Client: The target is an SH3b domain-containing protein from Streptomyces, possibly just one domain of it: MALRSAPNRGSQIIRFAHRGDAVSIFCKTGGETVQGNPLWYLLTDGTWAWGAARYIDTIGPAPRWC

My starting design is an antibody Fv: VH: QVQLQESGPGLVKPSETLSLTCTVSGGSVITPPYFWGWIRQPPGKGLEWIGSILASISTNYNPSLKSRVTISVDTSKNQFSLKMNSMTAADTAVYYCARIRLSPSPTRPGYVLRNLDYWGQGTLVTVSS VL: QSALTQPPSVSGAPGQRVAISCTGSSANIGAGEPVHWYQQLPRTAPKLLIYGNSERPSGVPDRFSGSQSGTSASLVITGLQPEDEADYFCQSFDESLRAIVFGTGTKVTVL

Modelled complex:
């Protein structure tokens, strides 16, 4: 999936994550709705980037709000 | 160094809309991990958070003000703005813009620090006939 | 409605110790949300003094310290100096309101 500079699909692509990759979720916010899910995660793995929550399974406690 | 500067009218008539702009220099209004926020302080009183915007589109507002507040970003001018409808005398205050830094808590995993590390100088807005 | 409550004023002589309490609720400080502190000198904007309960930004003297326990936080000023005369505000996040919340403010007077 494309990881982006803002919580929407029109923003600059920063990097890619592939199915099965582990990502570090910092916090969640609202953004563009992707397949019924309005949430986006801010990821801390190297450069800050936004991923649509629809494509990211969480492990452990739910992410906190940004 | 990041600097923030408020601009806008110092006098607003009752029932009218306040419009303020914050100009940011030395940093970008779209770069994570920062919220860009508005805070107000009635003369001789405390601080009240009005609302914030993240990544130019994700807004969060004080529930007591939400119905009459809009915060937006102009990326081309590196500015963010406050509009507040239906002003009354109770809204007379110094209005500050500020940068809110988001960072991981070093002692509580999963918690987010949300501290206001840069502030504008403030602008007095008086609501009077 | 959750506000963080602070004493309206505290005072001390130069060299003394003063403490400022910040009392919240289970929706904010008691939920584990970190506390930050701001110093506001007369006719100026607030300035970050302590963040993350106890961390000092570069340039803040070590006579300022912060702590948190339960639903409350504390800012301590040791070796009180005339330039410490200011208003002090705590700040946290309220999970139920999903809002940044400030304390009621404390005026520190140096005698």

Numbering runs sequentially along each chain. How does the antibody sit?

Consultant: Every structure and binding outcome here is a prediction, with no measured affinity behind it. The heavy chain makes most of the contacts. Its CDR-H1 lies against target L42, W48 and C66, while CDR-H2 covers A6, P7, N8, T29 and W50, with heavy-chain S58 hydrogen bonding to target T29 and the G30 backbone. CDR-H3 reaches target F26 and the terminal stretch from R64 to C66. Light-chain E33 and E95 form salt bridges with target R64, and light-chain R98 rests on target W65.

Client: In CDR-H1, heavy-chain P32 touches target L42 and W48, and P33 touches W48. Is binding better after P32Q with P33L, or not?

Consultant: Better, yes, by prediction, so this design becomes the incumbent. Both new residues lie against target W48, and the glutamine also meets S5 and hydrogen bonds to the W48 backbone. Heavy-chain A55 loses touch with target W50. A polar bond that proline cannot offer may explain the gain, but the changes come together, so neither earns separate credit.

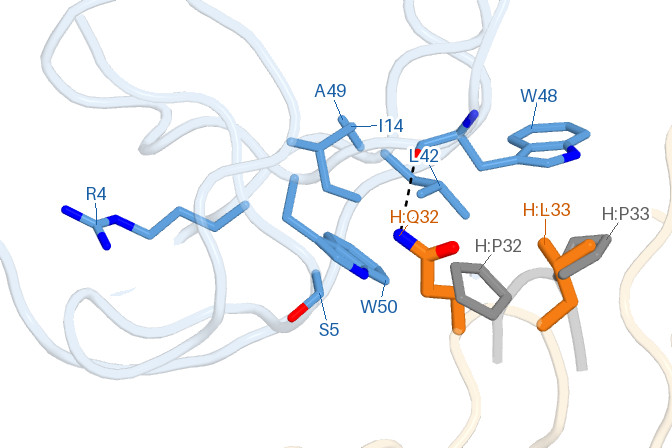
Heavy-chain P32Q and P33L near target S5, L42 and W48, with old side chains gray, new ones orange and target residues blue. Each close-up shows one of several predicted models, with close polar atoms joined by dashes; the discussion ignores those that don't recur across predictions.

Client: Light-chain L97, in CDR-L3, has no steady contact with the target. What is the impact of L97Q?

Consultant: Predicted binding strength increases, and the change is carried forward. The glutamine makes no lasting contact either, so the interface doesn't explain the result. A polar residue may simply suit this spot in the loop.

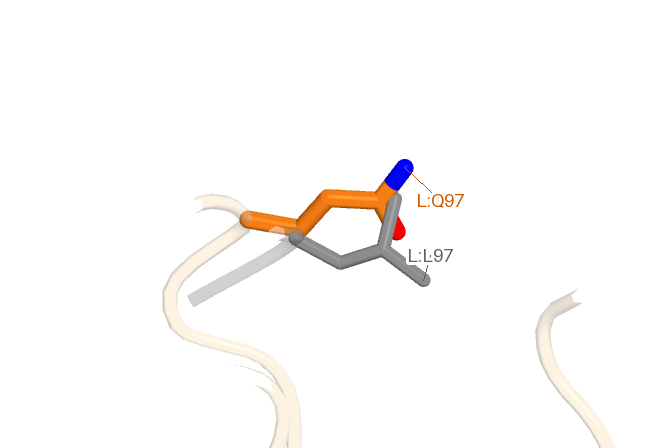
Light-chain L97Q, with no target residue near enough to be drawn.

Client: Heavy-chain F35 lies against target C66, and L54, in CDR-H2, now touches T29 and W50. Is the binder improved by F35M with L54I?

Consultant: It appears so in the predictions, and both changes join the incumbent. The methionine stays on target C66, and the isoleucine spans T29, W50 and C66. Heavy-chain L33 picks up target F26, and heavy-chain A55 regains W50. Replacing a rigid ring with a flexible chain may let these nonpolar surfaces settle together, though this design cannot separate the two changes.

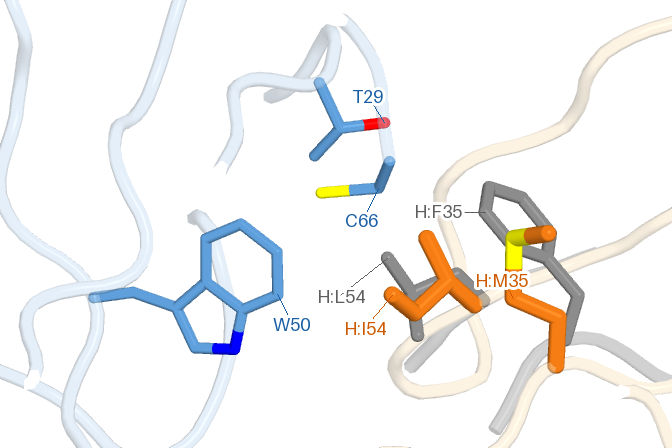
Heavy-chain F35M and L54I beside target T29, W50 and C66.

Client: Heavy-chain I54 now sits among target T29, W50 and C66. I'm tempted to drop I54Y from the panel. Would that mean missing a better binder?

Consultant: No, drop it; predicted binding declines sharply. The design has no reliable placement on the target, so I can't describe new contacts. A tyrosine ring is probably too large for the space the isoleucine fills.

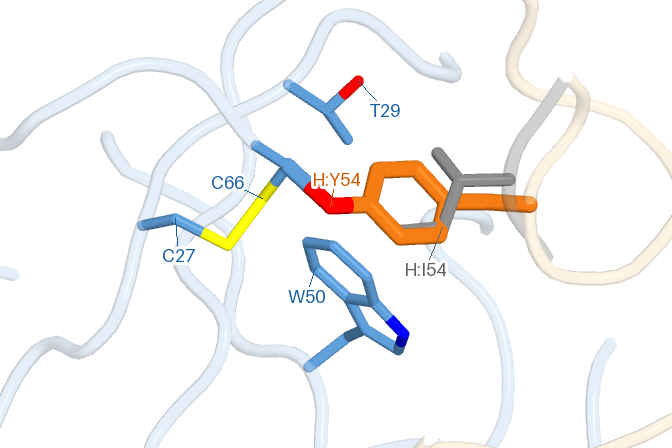
Heavy-chain I54Y with target C27, T29, W50 and C66.

Client: Heavy-chain I57, also in CDR-H2, rests on target P7 and N8. Does I57F make binding better, or not?

Consultant: Not. It's predicted to be far worse. The phenylalanine keeps those contacts and reaches target G31, and light-chain E95 gains a salt bridge to target R64. However, heavy-chain A55 loses target P7, L33 loses F26, and Q32 loses its bond to the W48 backbone. The ring may make room for itself by displacing the neighbouring loops.

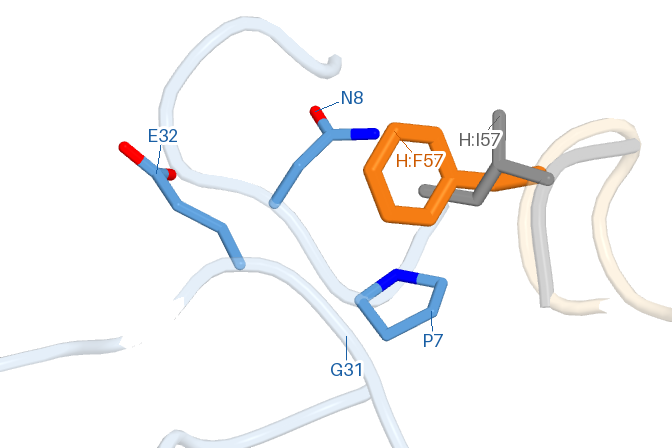
Heavy-chain I57F near target P7, N8 and G31.

Client: Take that same I57 on target P7 and N8, plus heavy-chain R114 in CDR-H3, which hydrogen bonds to the target W65 backbone. How do I57S and R114M together affect binding?

Consultant: Computed binding strength decreases greatly. The serine only grazes target A6, P7 and N8, and the methionine touches C66 but cannot replace the arginine's bond. Heavy-chain I54 also loses target T29, while Q32 trades its W48 bond for bonds to S5 and W50. Lost packing, the lost arginine bond or both could be responsible.

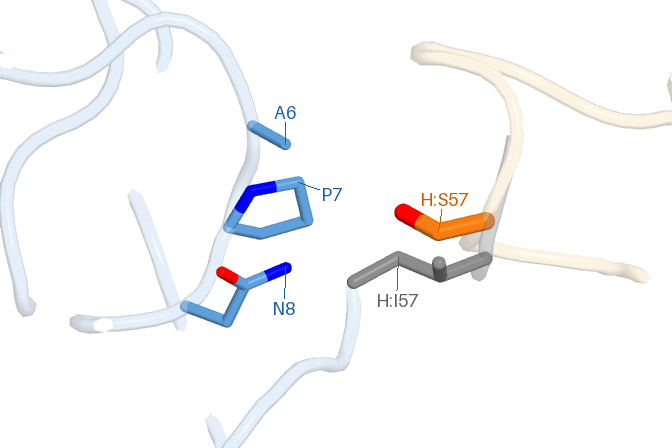
Heavy-chain I57S beside target A6, P7 and N8.

Client: Back to heavy-chain I54, against target T29, W50 and C66. Does I54V improve the binder?

Consultant: It appears not; modelled binding worsens. The valine holds only target T29, and heavy-chain L33 slips off target F26. Valine is one carbon smaller and seems too short to span the patch. Together with the tyrosine result, that suggests a narrow size range here.

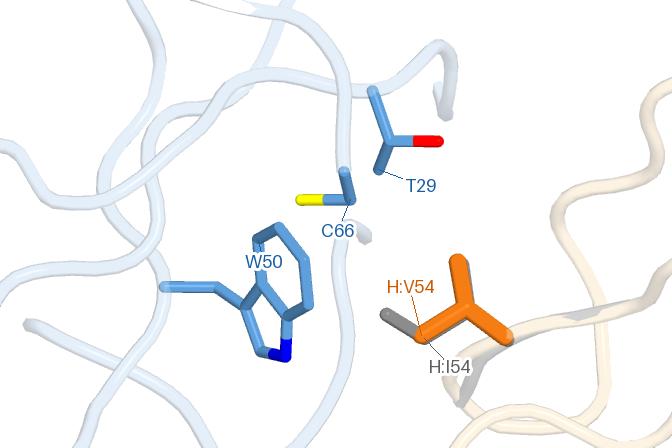
Heavy-chain I54V with target T29, W50 and C66.

Client: Light-chain R98, in CDR-L3, lies on target W65 and now hydrogen bonds to T29. If I leave out R98Y, do I miss a better binder?

Consultant: No, leave it out; binding is expected to fall steeply. No trustworthy arrangement of the complex emerges. Arginine can lie along a tryptophan ring while its tip donates hydrogen bonds, and a stiff, neutral tyrosine probably cannot do both jobs here.

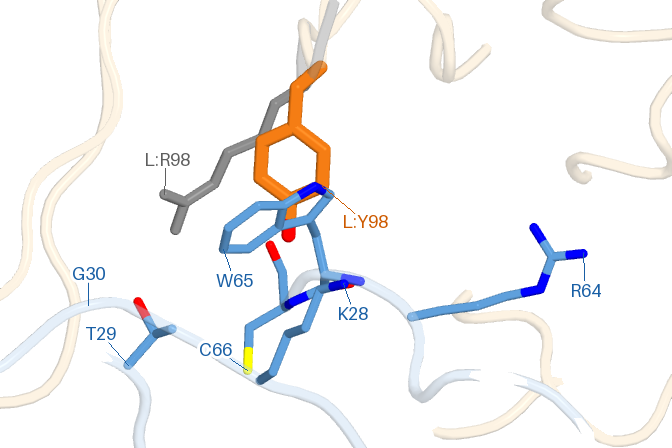
Light-chain R98Y laid onto the incumbent's pose, near target T29, R64 and W65.

Client: Heavy-chain Y111, in CDR-H3, lies against target R64 and hydrogen bonds to it. Is binding better if Y111F is paired with heavy-chain I54V, at the position touching T29, W50 and C66?

Consultant: It isn't. The prediction is far worse. The phenylalanine stays against target R64 without the bond, and the valine misses C66. Heavy-chain L33 and L102 both lose target F26. Since I54V alone costs less, Y111F probably adds to the damage, but that doesn't establish the missing hydroxyl as the cause.

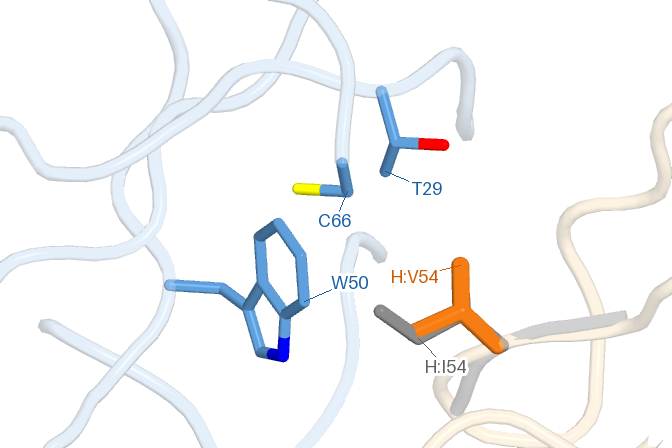
Heavy-chain I54V, from the design that also carries Y111F, near target T29, W50 and C66.

Client: Heavy-chain L33 touches target F26 and W48. What is the impact of L33P, which restores the starting residue?

Consultant: Binding strength increases in the model, making this the incumbent. The proline touches only target W48, and heavy-chain Q32 gives up its bond to that residue's backbone. Light-chain E95 gains a salt bridge to target R64 while losing other contacts with R64 and W65. Proline may help by stiffening CDR-H1. This also suggests that the earlier paired gain came from P32Q, although the background has since changed.

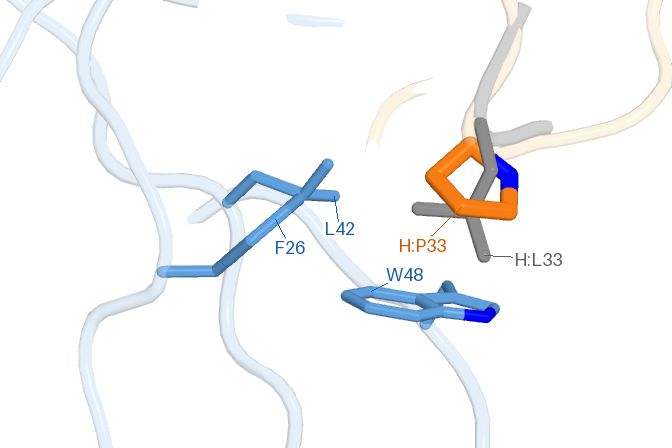
Heavy-chain L33P near target F26, L42 and W48.

Client: Heavy-chain R114 still bonds to the target W65 backbone. Is the binder improved by R114P?

Consultant: It appears not; predicted binding weakens. The proline makes no steady contact with the target. It has neither arginine's reach nor a hydrogen-bond donor, and it may also strain CDR-H3.

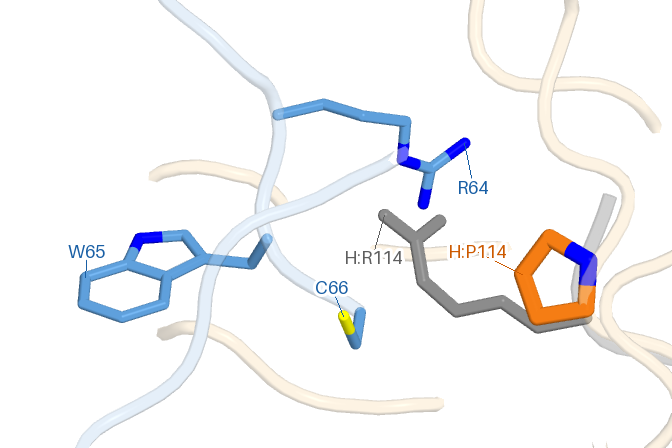
Heavy-chain R114P with target R64, W65 and C66.

Client: Heavy-chain Q32 now lies on target W48 and hydrogen bonds to W50. I'm tempted to skip Q32D. Would I be passing up a better binder?

Consultant: No, skip it; computed binding declines. The aspartate keeps both contacts, though light-chain R98 loses its bond to target T29. The local contacts don't explain the loss. A shorter, charged side chain may be costlier to bury beside tryptophans than a neutral amide.

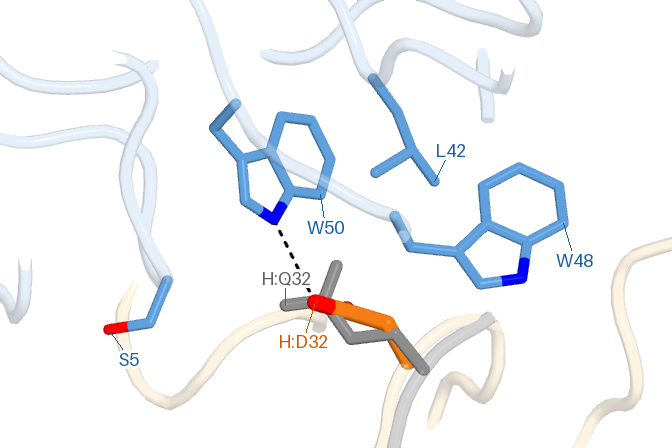
Heavy-chain Q32D near target S5, L42, W48 and W50.

Client: Light-chain E33, in CDR-L1, forms a salt bridge with target R64. Is binding better after E33P, or not?

Consultant: Not. It's far worse in the prediction. The salt bridge disappears, and the proline finds no lasting contact in its place. Losing the charge pair is the likeliest cause, though proline could also distort the loop.

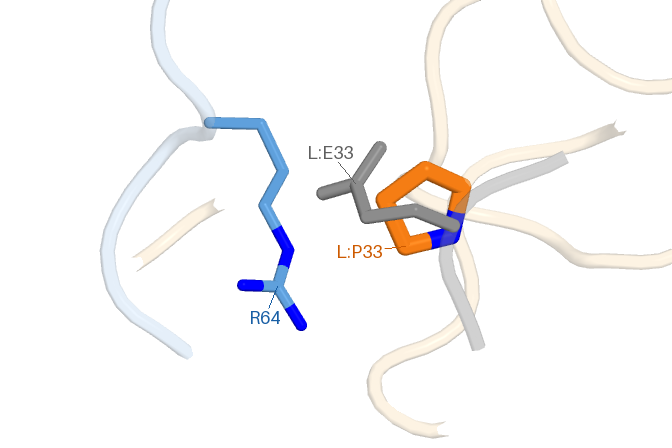
Light-chain E33P and target R64.

Client: Heavy-chain P33 touches target W48, and light-chain R98 engages T29 and W65. What do heavy-chain P33R and light-chain R98K do together?

Consultant: Predicted binding strength decreases. The new arginine still touches target W48, and the lysine stays on W65 but lacks the T29 bond. Light-chain E95 trades its salt bridge for other contacts with target R64 and W65. A looser CDR-H1 or the missing bond could account for this, and the pair doesn't tell us which.

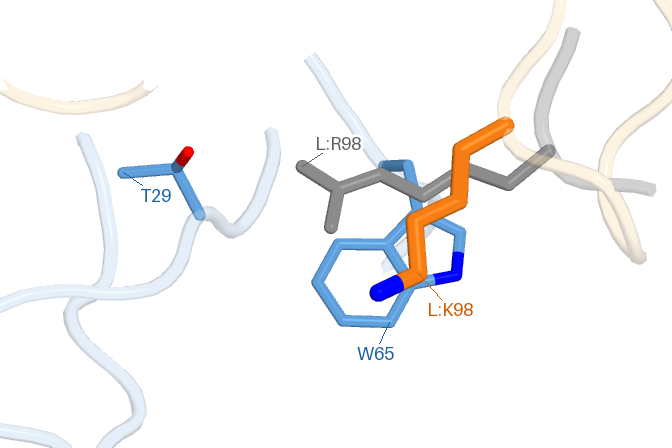
Light-chain R98K, from the design that also carries heavy-chain P33R, beside target T29 and W65.

Client: Heavy-chain G110, in CDR-H3, only brushes target R64. Does G110D improve the binder?

Consultant: It appears not; predicted binding hardly changes, so the incumbent stays. The aspartate touches target P61, and a backbone hydrogen bond to R64 appears, but no salt bridge. These contacts at the edge may only just repay the cost of taking a charged group out of water.

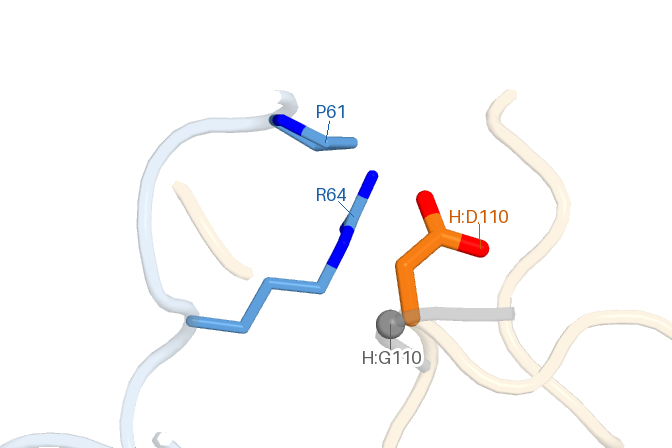
Heavy-chain G110D near target P61 and R64.

Client: Heavy-chain Y111 still has its packing and hydrogen bond with target R64. Would dropping Y111M mean missing a better binder?

Consultant: No, it's expected to bind about the same. The methionine lies against target R64 without a bond, while light-chain E95 adds contacts with R64 and W65. So the hydroxyl looks dispensable, at least here. Perhaps flexible methionine adapts where phenylalanine cannot, but the phenylalanine design also carries I54V, which clouds the comparison.

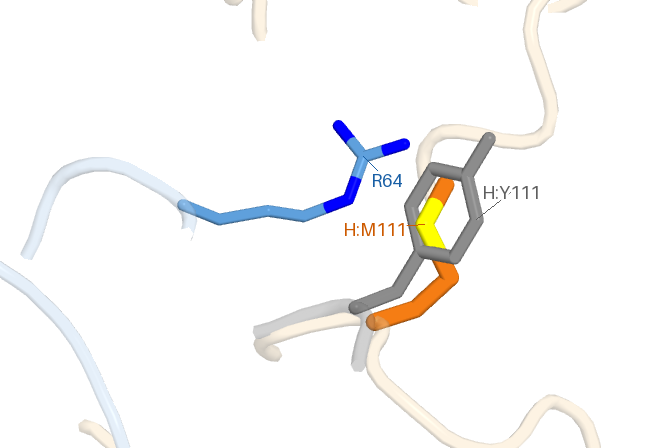
Heavy-chain Y111M beside target R64.

Client: Heavy-chain V112, next along CDR-H3, rests on target F26. Is binding better after V112I, or not?

Consultant: Not better; essentially unchanged in the model. The isoleucine keeps target F26 and reaches C27, while light-chain E95 exchanges its salt bridge for other contacts with target R64 and W65. There seems to be room for the extra carbon, but little reward for it.

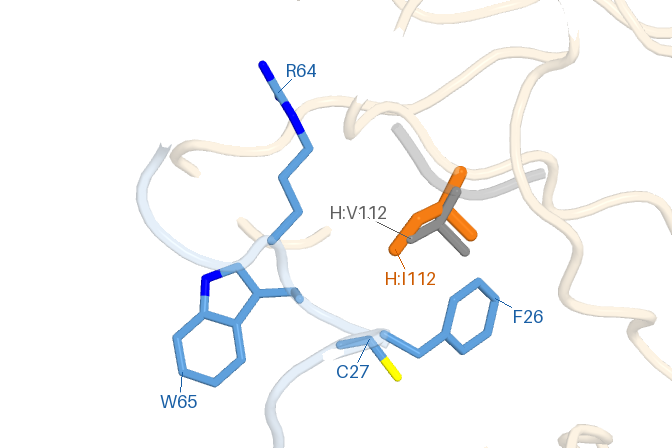
Heavy-chain V112I near target F26, C27, R64 and W65.

Client: Heavy-chain I54 still spans target T29, W50 and C66. What is the impact of going back to leucine with I54L?

Consultant: Predicted binding strength is about the same. The leucine covers the same residues, and heavy-chain R114 gains a contact with target C66. Size seems to matter more here than branching. It also hints that F35M supplied the gain when it arrived with L54I.

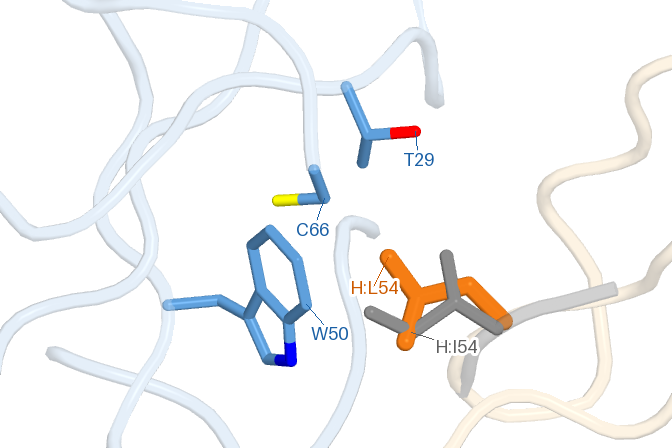
Heavy-chain I54L with target T29, W50 and C66.

Client: Which design comes out best overall?

Consultant: The incumbent, carrying heavy-chain P32Q, F35M and L54I and light-chain L97Q, with heavy-chain position 33 back at proline. It is predicted to bind far better than the start, and its interface is modelled with confidence: VH: QVQLQESGPGLVKPSETLSLTCTVSGGSVITQPYMWGWIRQPPGKGLEWIGSIIASISTNYNPSLKSRVTISVDTSKNQFSLKMNSMTAADTAVYYCARIRLSPSPTRPGYVLRNLDYWGQGTLVTVSS VL: QSALTQPPSVSGAPGQRVAISCTGSSANIGAGEPVHWYQQLPRTAPKLLIYGNSERPSGVPDRFSGSQSGTSASLVITGLQPEDEADYFCQSFDESQRAIVFGTGTKVTVL

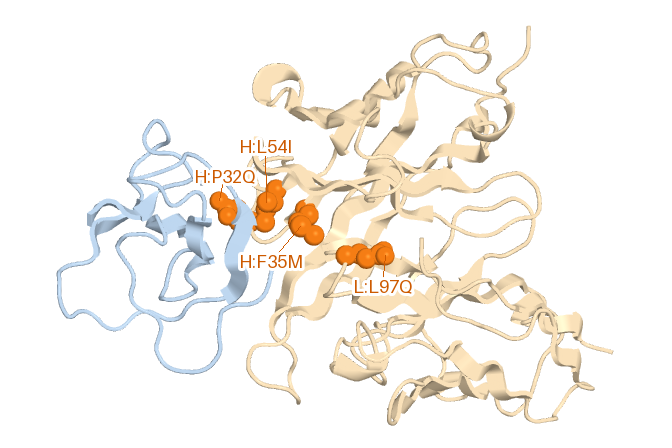
The whole final complex, with the target pale blue, the binder pale orange and side chains that differ from the start as orange spheres.

Client: So what does this target want from a binder?

Consultant: The predictions favor closely fitted nonpolar side chains, flanked by well-placed polar ones. Target T29, W50 and C66 suit isoleucine or leucine at heavy-chain 54, with methionine at 35 beside C66. Target P7 and N8 suit isoleucine at heavy-chain 57. Around target W48 and W50, the preference is for neutral glutamine at heavy-chain 32, followed by proline. Heavy-chain L102, P104 and V112 cover target F26, and S58 bonds to T29 and G30, though of these only 112 is varied.

At the target's tail, the predictions favor light-chain E33 paired with R64, and arginines at light-chain 98 and heavy-chain 114 engaging W65. Glutamine is preferred at light-chain 97, for reasons the contacts don't reveal. Heavy-chain 110 to 112 tolerate some changes without gain.

They argue against aromatic rings at heavy-chain 54 and 57 or light-chain 98, valine at heavy-chain 54, aspartate at heavy-chain 32, and proline in place of light-chain E33 or heavy-chain R114. Extra contacts alone don't reliably improve predicted binding; the side chain's size and chemistry have to fit the site.